The surface this nanobody covers is a mostly helical patch on a starter acyltransferase (SAT) domain-containing protein from Peronosporaceae, where nonpolar side chains lie among polar and charged ones.

Target sequence: MQAVTNQQTIPCYPPFAIAPGAASKRTGLNVFVISWEDVLAPMSFLATRIGLQPTRSSLEAAKAAYVQDRYLQQALASVEEETIEFLRIAATLGPVFIVTEKSVRYMETTCVAFFPRLAHWLASAVLAMDTTQQFRVRVLAASQKFANILESSAWLARMYQQIVKIAVCEVHGISIANAGALIHAQKLLQYRESGTLGLVSISAAAIHQAASLRAFDVAPYSIPKAVHVPGGDPSSALNLEHFFAQLRTLQGYISSVAAHNSAFSMSL

Starting nanobody: EVQLVESGGGLVQPGRSLTLSCAASGFTISDYRSGWYRQAPGKQRELVAAIYLEFIDYADSVKGRFTISRDNAKNSIYLQMNSLRPEDTALYYCAAVYAFYNLEYWGQGTQVTVSS

Co-folded model of the target and the binder:
């Protein structure tokens, strides 16, 4: 953030102030659900700057424009480093799921073309033994295009529900395929009683915020912690400097978000 | 059908060399982060070496001794293991990861035993 003129007027650091010495249950496991678009990758900026759209012709044109734009190449490489650092920090705190309602092919081709180091890091982060993080990072992308917003919203809600199950099973070494459903339910009941499961949602679009609340309705064992960033609003004057600052802010707050012991919702 | 088939394991004396091979079928190996992992008795499975795009990763314990390579024409990866030590004794697995489809494939493993 370069705007020091609003010196601490809006700083949400920490997001909440908790009285010292207050007795509370600590969050023992946080599951991170992070939107791809305009949280981890500046997709709205790329759409505006080089015409990137989910079509073959626009993608090829965007790649050609990118190759000719040395400033853009350097700027995206810098953003890429901050995205990797943010994900690395999050993955030391809990399992991370990156979600997008765009097709998996679109995410793959754009990531490999414009963020090749991030593509490499994501591939290494799938297997925890390949990285220094304790937890895996997984990508959950739509396999097909959705006909409308209702279908994409329903899909996102299912993904939030699946993510909670997958994360609990993974952390406790439970196979979903075997008798894991019973053991999974027992572990979820333990979290409900202890109040120590955090569900951290970081999103740019309101659709993801709504989806996270629907996951809470199905798995009332979690403490929802929602962080909204403005990068998904088409009316915003989005630029890479703001996106970069947003990533740095997220890096600085994520540990405090994970440590926080109650539900909250905030905008950066 | 997706398969990863390892070969080249065996019993060797310390200081000697082996080459492991892994042939992929049912997918294009260059699209995946592919590599070698090993598990010694009583230990956790660990990364040995992996290759993806222009990136190559090695475990610190094998740097300078092991070399991973990929042959796209044969849809295969290889691990050249030089200066083998008894602590390199393990079951070696080939694996391939495709992050964007959340896919993870493993071979059955090939045993490497380094002893006098």
């Amino acid at each position: 953030m370069q705007a020091v003129t609003n010196q601490q007027t809006i700083p949400c650091y920490p997001p909440f102030a908790i009285a010292p010495g207050a007795a509370s249950k600590r969050t023992g496991l946080n599951v991170f659900v992070i939107s791809w678009e305009d949280v981890l990758a500046p997709m709205s900026f790329l759409a505006t700057r080089i015409g990137l759209q989910p079509t073959r012709s626009s993608l090829e044109a965007a790649k050609a424009a990118y190759v000719q734009d040395r400033y853009l190449q350097q700027a995206l490489a810098s953003v890429e480093e901050e995205t990797i650092e943010f994900l690395r920090i999050a993955a030391t705190l809990g399992p991370v799921f990156i979600v997008t309602e765009k097709s998996v092919r679109y995410m793959e081709t754009t990531c490999v073309a414009f963020f090749p180091r991030l593509a490499h890091w994501l591939a290494s982060a799938v297997l925890a033994m390949d990285t220094t993080q304790q937890f895996r990072v997984r990508v959950l992308a739509a396999s097909q295009k959705f006909a409308n917003i209702l279908e994409s919203s329903a899909w996102l809600a299912r993904m939030y529900q699946q993510i909670v199950k997958i994360a609990v099973c993974e952390v406790h070494g439970i196979s979903i395929a075997n008798a894991g459903a019973l053991i999974h339910a027992q572990k979820l009941l333990q979290y409900r009683e202890s109040g120590t499961l955090g569900l951290v949602s970081i999103s740019a679009a309101a659709i993801h915020q709504a989806a996270s609340l629907r996951a809470f309705d199905v798995a009332p064992y979690s403490i929802p912690k929602a962080v909204h960033v403005p990068g998904g609003d088409p009316s915003s004057a989005l630029n890479l400097e703001h996106f970069f600052a947003q990533l740095r802010t997220l890096q600085g707050y994520i540990s405090s978000v994970a440590a926080h012991n109650s539900a909250f919702s905030m905008s950066l | 059908e997706v398969q990863l088939v390892e070969s080249g394991g065996g019993l060797v004396q310390p200081g000697r060399s082996l080459t492991l091979s892994c042939a992929a079928s049912g997918f294009t190996i260059s699209d995946y982060r592919s590599g070698w992992y090993r598990q010694a008795p009583g230990k956790q499975r660990e990364l040995v070496a992996a290759i993806y795009l222009e990136f190559i990763d090695y475990a610190d314990s094998v740097k300078g001794r092991f070399t991973i390579s990929r042959d796209n024409a044969k849809n295969s990866i290889y691990l050249q293991m030089n200066s083998l030590r008894p602590e390199d004794t393990a079951l070696y697995y080939c694996a391939a990861v495709y992050a964007f489809y959340n896919l993870e494939y493993w071979g059955q493993g090939t045993q490497v035993t380094v002893s006098s």

Residues are numbered sequentially along each chain, not by an antibody scheme. Every structure and outcome here is computed, not measured. Each trial makes one or more swaps in the baseline, the best design so far.

What does Y52V, in the binder's CDR2, do? The modelled interface deteriorates sharply. Tyr52 rests against the target's Ala119, His120 and Ala123, whereas the valine variant cannot be placed reliably. A short, branched side chain probably cannot cover this helix as the ring does.

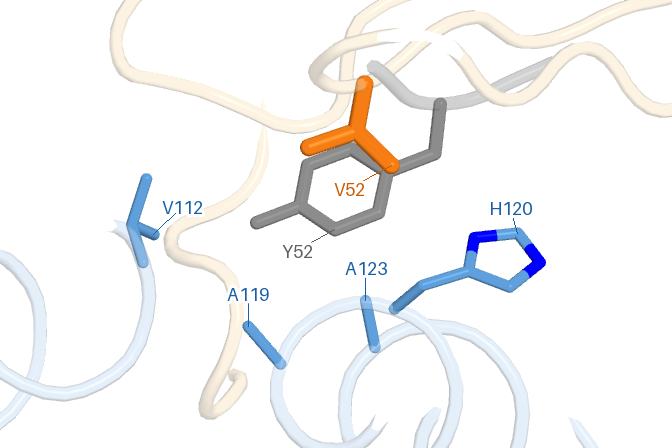
Y52V, with the old side chain gray, the new one orange, and target residues including Ala119, His120 and Ala123 blue. The close-ups each come from a single predicted structure, whose polar contacts are dashed; only those that persist from model to model count as bonds in the text.

How does the nearby swap E54Q fare? It comes out ahead in the prediction and joins the baseline. Glu54 has no consistent target contact, and Gln54 only grazes the target's Pro116. Removing a negative charge may matter more than that touch.

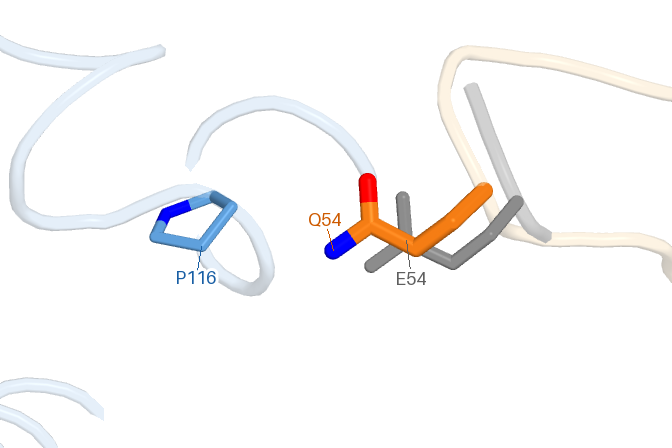
E54Q beside the target's Pro116.

What follows from F100A in CDR3? It is predicted to be severely damaging. Phe100 nestles among the target's Met107, Glu108, Cys111, Ala119 and Leu122, while alanine reaches only Glu108, presumably leaving a largely hydrophobic pocket empty.

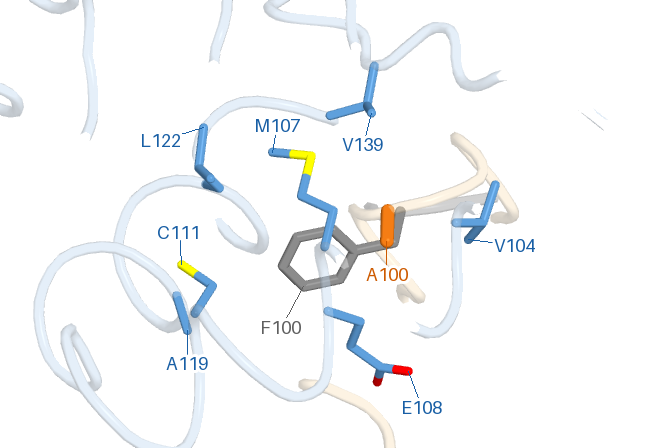
F100A among the target's Met107, Glu108, Cys111 and Leu122.

And R33K/E104L, in CDR1 and CDR3? The pair is predicted to be tolerated, without gain, so the baseline stands. Arg33's salt bridge to the target's Asp130 gives way to Lys33 hydrogen bonds with His120 and Ser124. The binder's Leu104 still meets target Leu127 but lacks glutamate's salt bridge to Arg136. In the framework, Tyr37 loses its hydrogen bond to Asp130 and Trp106 leaves Leu127. Gains and losses may cancel.

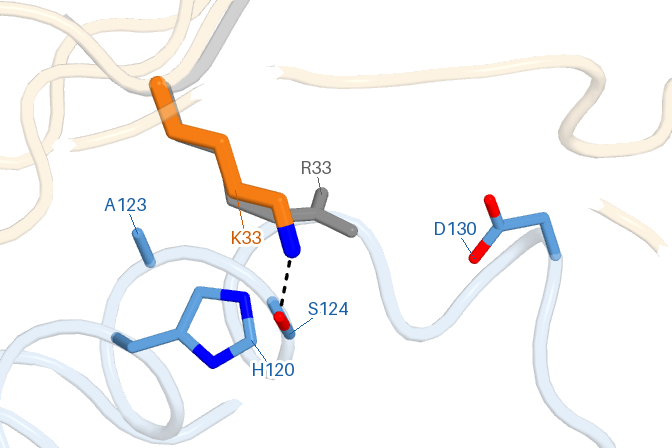
R33K with the target's His120, Ala123, Ser124 and Asp130.

Where does Y52H/F55I leave the design? Far behind in the prediction. His52 loses the target's Ala119, and Ile55 keeps only His120 where Phe55 also covers Pro116 and Arg117. The binder's Leu53 parts from target Val112 as well. CDR2 seems to loosen, though neither swap can be blamed alone.

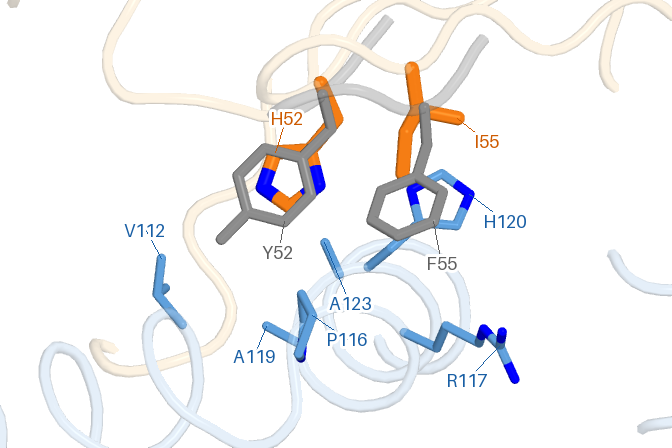
Y52H/F55I against the target's Pro116, Arg117, Ala119 and His120.

What about F55L/Y101F, spanning CDR2 and CDR3? The modelled interface deteriorates greatly. In the baseline, Phe55 covers the target's Pro116, Arg117 and His120, and Tyr101 touches target Val104. The variant has no dependable placement, so its contacts cannot show which swap matters.

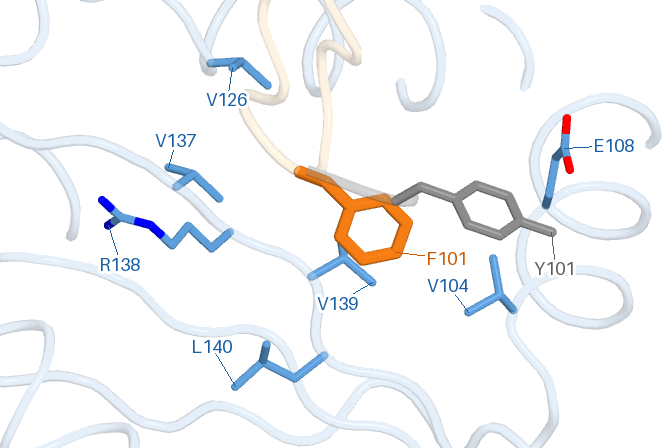
Y101F, laid onto the earlier design's pose, near the target's Val104, Glu108 and Val139.

How does the design respond to Y52N/F100I? The pair is predicted to be highly damaging. It removes both the ring lying by the target's His120 and the ring reaching Met107 and Leu122, and no trustworthy arrangement emerges. Lost aromatic packing is a plausible cause, but the swaps' shares are unknown.

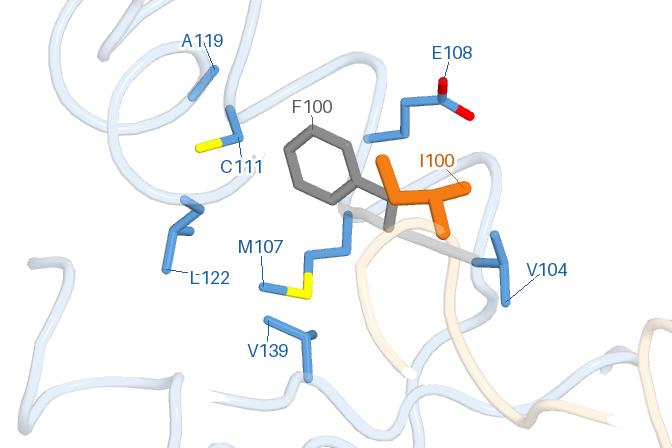
F100I with the target's Met107, Cys111, Ala119 and Leu122.

What is the effect of F100N alone? It comes out far behind in the prediction, with no reliable binding position. Asparagine is smaller than phenylalanine and polar, so it probably suits the nonpolar surroundings of the target's Met107, Cys111 and Leu122 poorly.

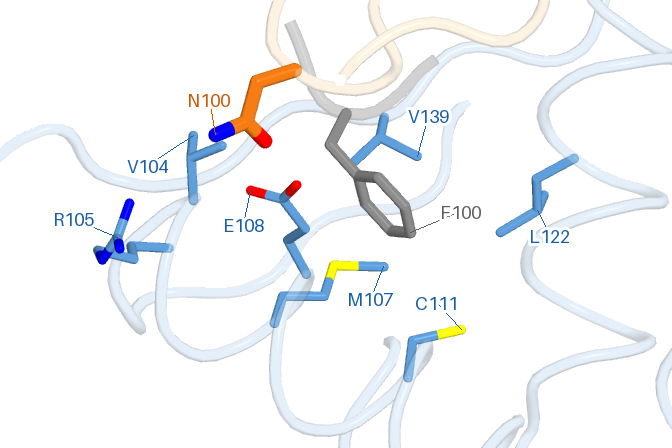
F100N, laid onto the earlier design's pose, near the target's Met107, Cys111 and Leu122.

What happens with R33Y/E104L? The modelled interface improves, and both swaps enter the baseline. Tyr33 keeps arginine's contacts with the target's Ala123 and Ser124 and adds His120, while the binder's Leu104 sits against target Leu127. The salt bridges to the target's Asp130 and Arg136 disappear, as do the contacts of framework Tyr37 with Met129 and Asp130. This design differs from R33K/E104L only at position 33, so tyrosine accounts for that margin, perhaps by laying a broad ring on the helix. The separate effect of E104L is unknown.

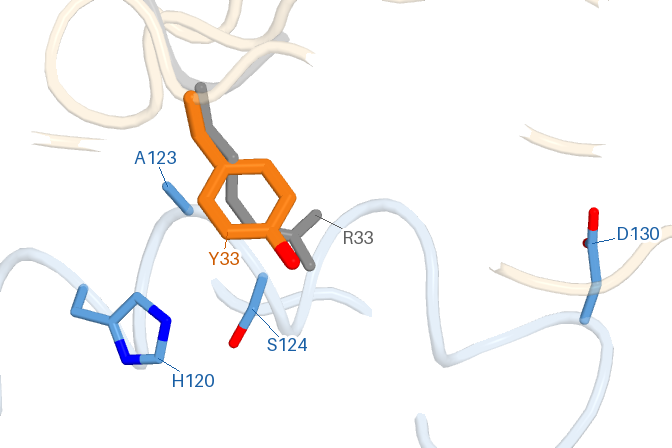
R33Y beside the target's His120, Ala123, Ser124 and Asp130.

What does Y33S then do? It is predicted to be very damaging. Where tyrosine spans the target's His120, Ala123 and Ser124, serine just brushes Ala123. A hydroxyl on a short side chain apparently cannot stand in for the ring.

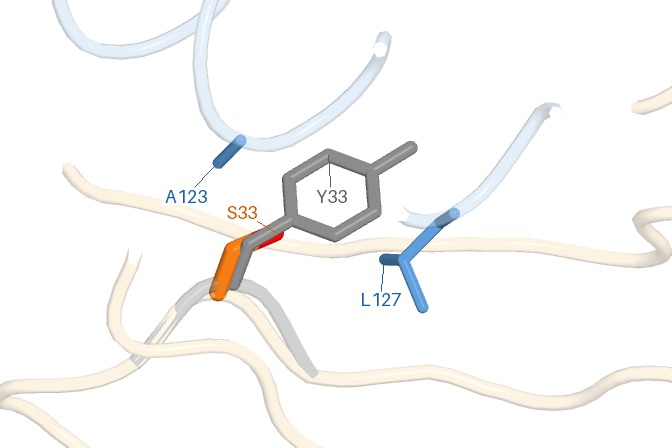
Y33S, with the old binder laid onto the new pose, near the target's Ala123 and Leu127.

How does F55L fare by itself? The modelled interface deteriorates steeply. Leucine retains the target's Arg117 and His120 but loses Pro116, while the binder's Tyr52 gains contact with target Ala123. These modest changes do not explain so large a drop.

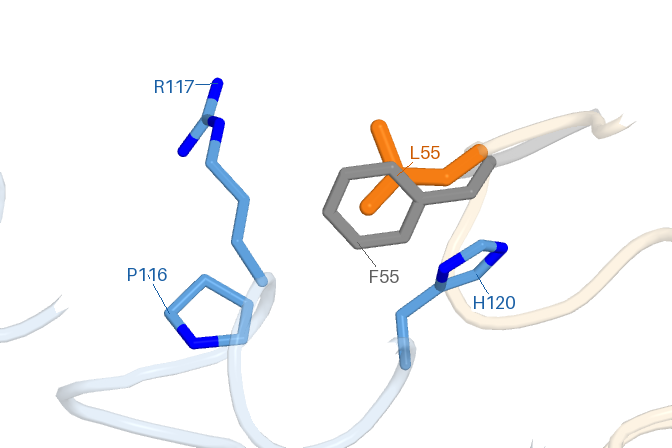
F55L with the target's Pro116, Arg117 and His120.

What comes of Y98R in CDR3? It is predicted to be advantageous and is carried forward. Tyr98 touches and hydrogen-bonds to the target's Glu108. Arg98 forms a salt bridge with it instead, and the binder's Tyr101 now touches it too. Pairing that acid with a positive charge is the likely benefit.

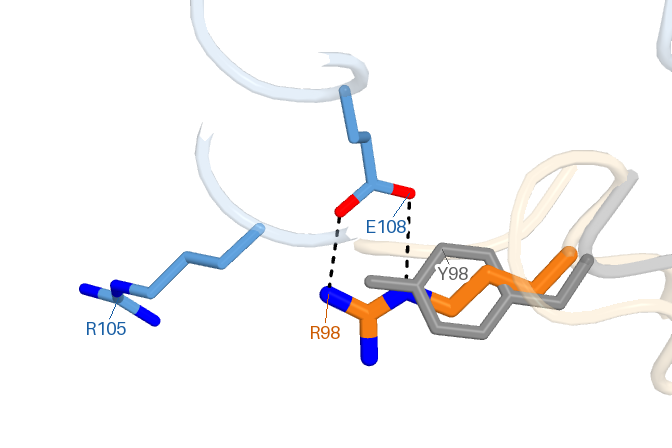
Y98R near the target's Arg105 and Glu108.

How does Y52T/F100L compare with this baseline? It falls far behind in the prediction. Thr52 makes no lasting target contact, and Leu100 keeps the target's Met107, Glu108 and Leu122 but misses Cys111, Ala119 and Val139, all reached by Phe100 in this baseline. The binder shifts, and its Leu53 leaves target Val112. Either shortened side chain could contribute.

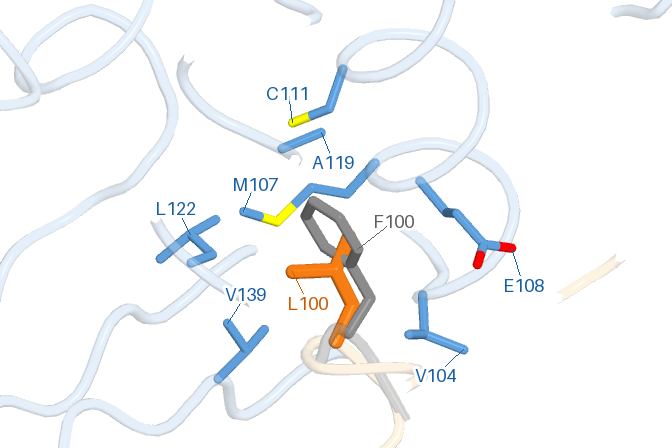
F100L among the target's Met107, Cys111, Leu122 and Val139.

And Y52T on its own? The modelled interface deteriorates, though less than with the pair, suggesting that F100L adds harm there. Threonine merely skims the target's His120 and gives up Ala119 and Ala123. The binder's Leu53 again loses target Val112, and a new contact between its Tyr33 and target Leu127 evidently does not compensate.

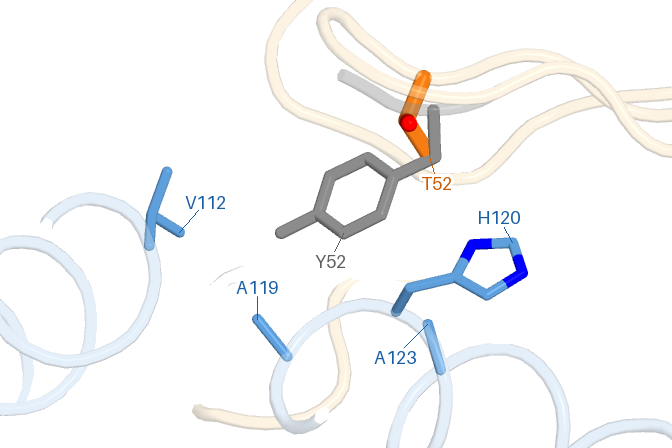
Y52T with the target's Val112, Ala119, His120 and Ala123.

What does F55I do alone? It is predicted to be tolerated, roughly level with the baseline, which keeps Phe55. Isoleucine holds the target's Arg117 and His120 and loses Pro116, just as leucine does, so these contacts cannot explain their different outcomes. The result points toward Y52H as the trouble in Y52H/F55I, although the baseline has since changed.

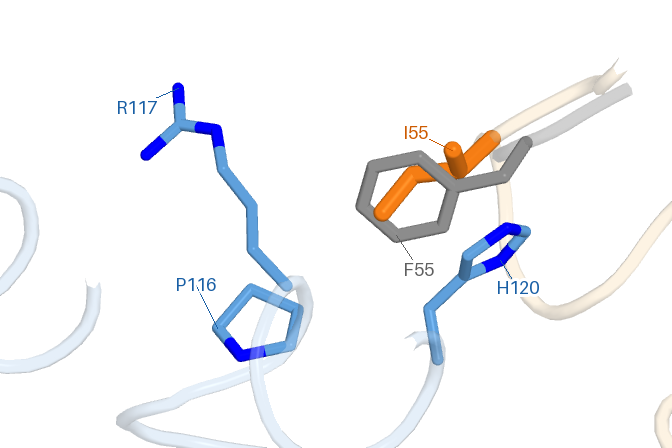
F55I beside the target's Pro116, Arg117 and His120.

What about F55W? It comes out about even in the prediction and is not adopted. Tryptophan covers the target's Pro116, Arg117 and His120 as phenylalanine does, so its extra bulk seems to add little.

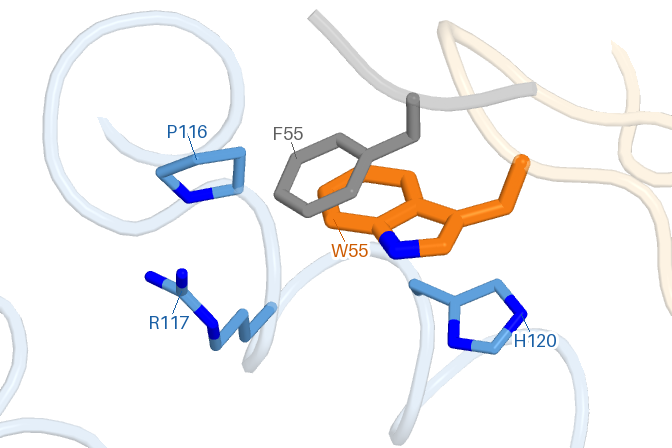
F55W against the target's Pro116, Arg117 and His120.

The best design overall carries R33Y/E54Q/Y98R/E104L. It comes out far ahead of the start in the prediction, with a confidently modelled interface.

Final sequence: EVQLVESGGGLVQPGRSLTLSCAASGFTISDYYSGWYRQAPGKQRELVAAIYLQFIDYADSVKGRFTISRDNAKNSIYLQMNSLRPEDTALYYCAAVRAFYNLLYWGQGTQVTVSS

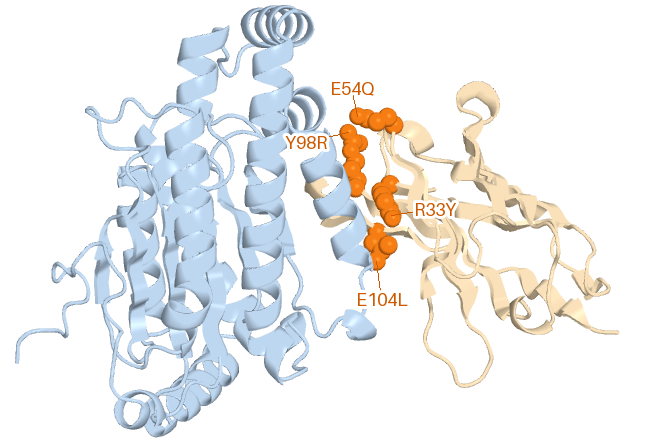
The whole final complex, with the target pale blue, the binder pale orange, and side chains that differ from the start as orange spheres.

Against this target, the predictions favor aromatic rings at binder positions 33, 52 and 100. Tyr33 and Tyr52 cover the target helix around His120 and Ala123, and Phe100 occupies the site lined by Met107, Cys111, Ala119, Leu122 and Val139. They also favor arginine at binder position 98, opposite the target's Glu108, and neutral glutamine over glutamate at 54. Binder position 55 accepts phenylalanine, tryptophan or isoleucine, and the starting salt bridges to the target's Asp130 and Arg136 can be given up when the binder carries Tyr33 and Leu104 together. The predictions argue against leucine at 55, serine at 33, and smaller side chains, polar or not, at 52 and 100.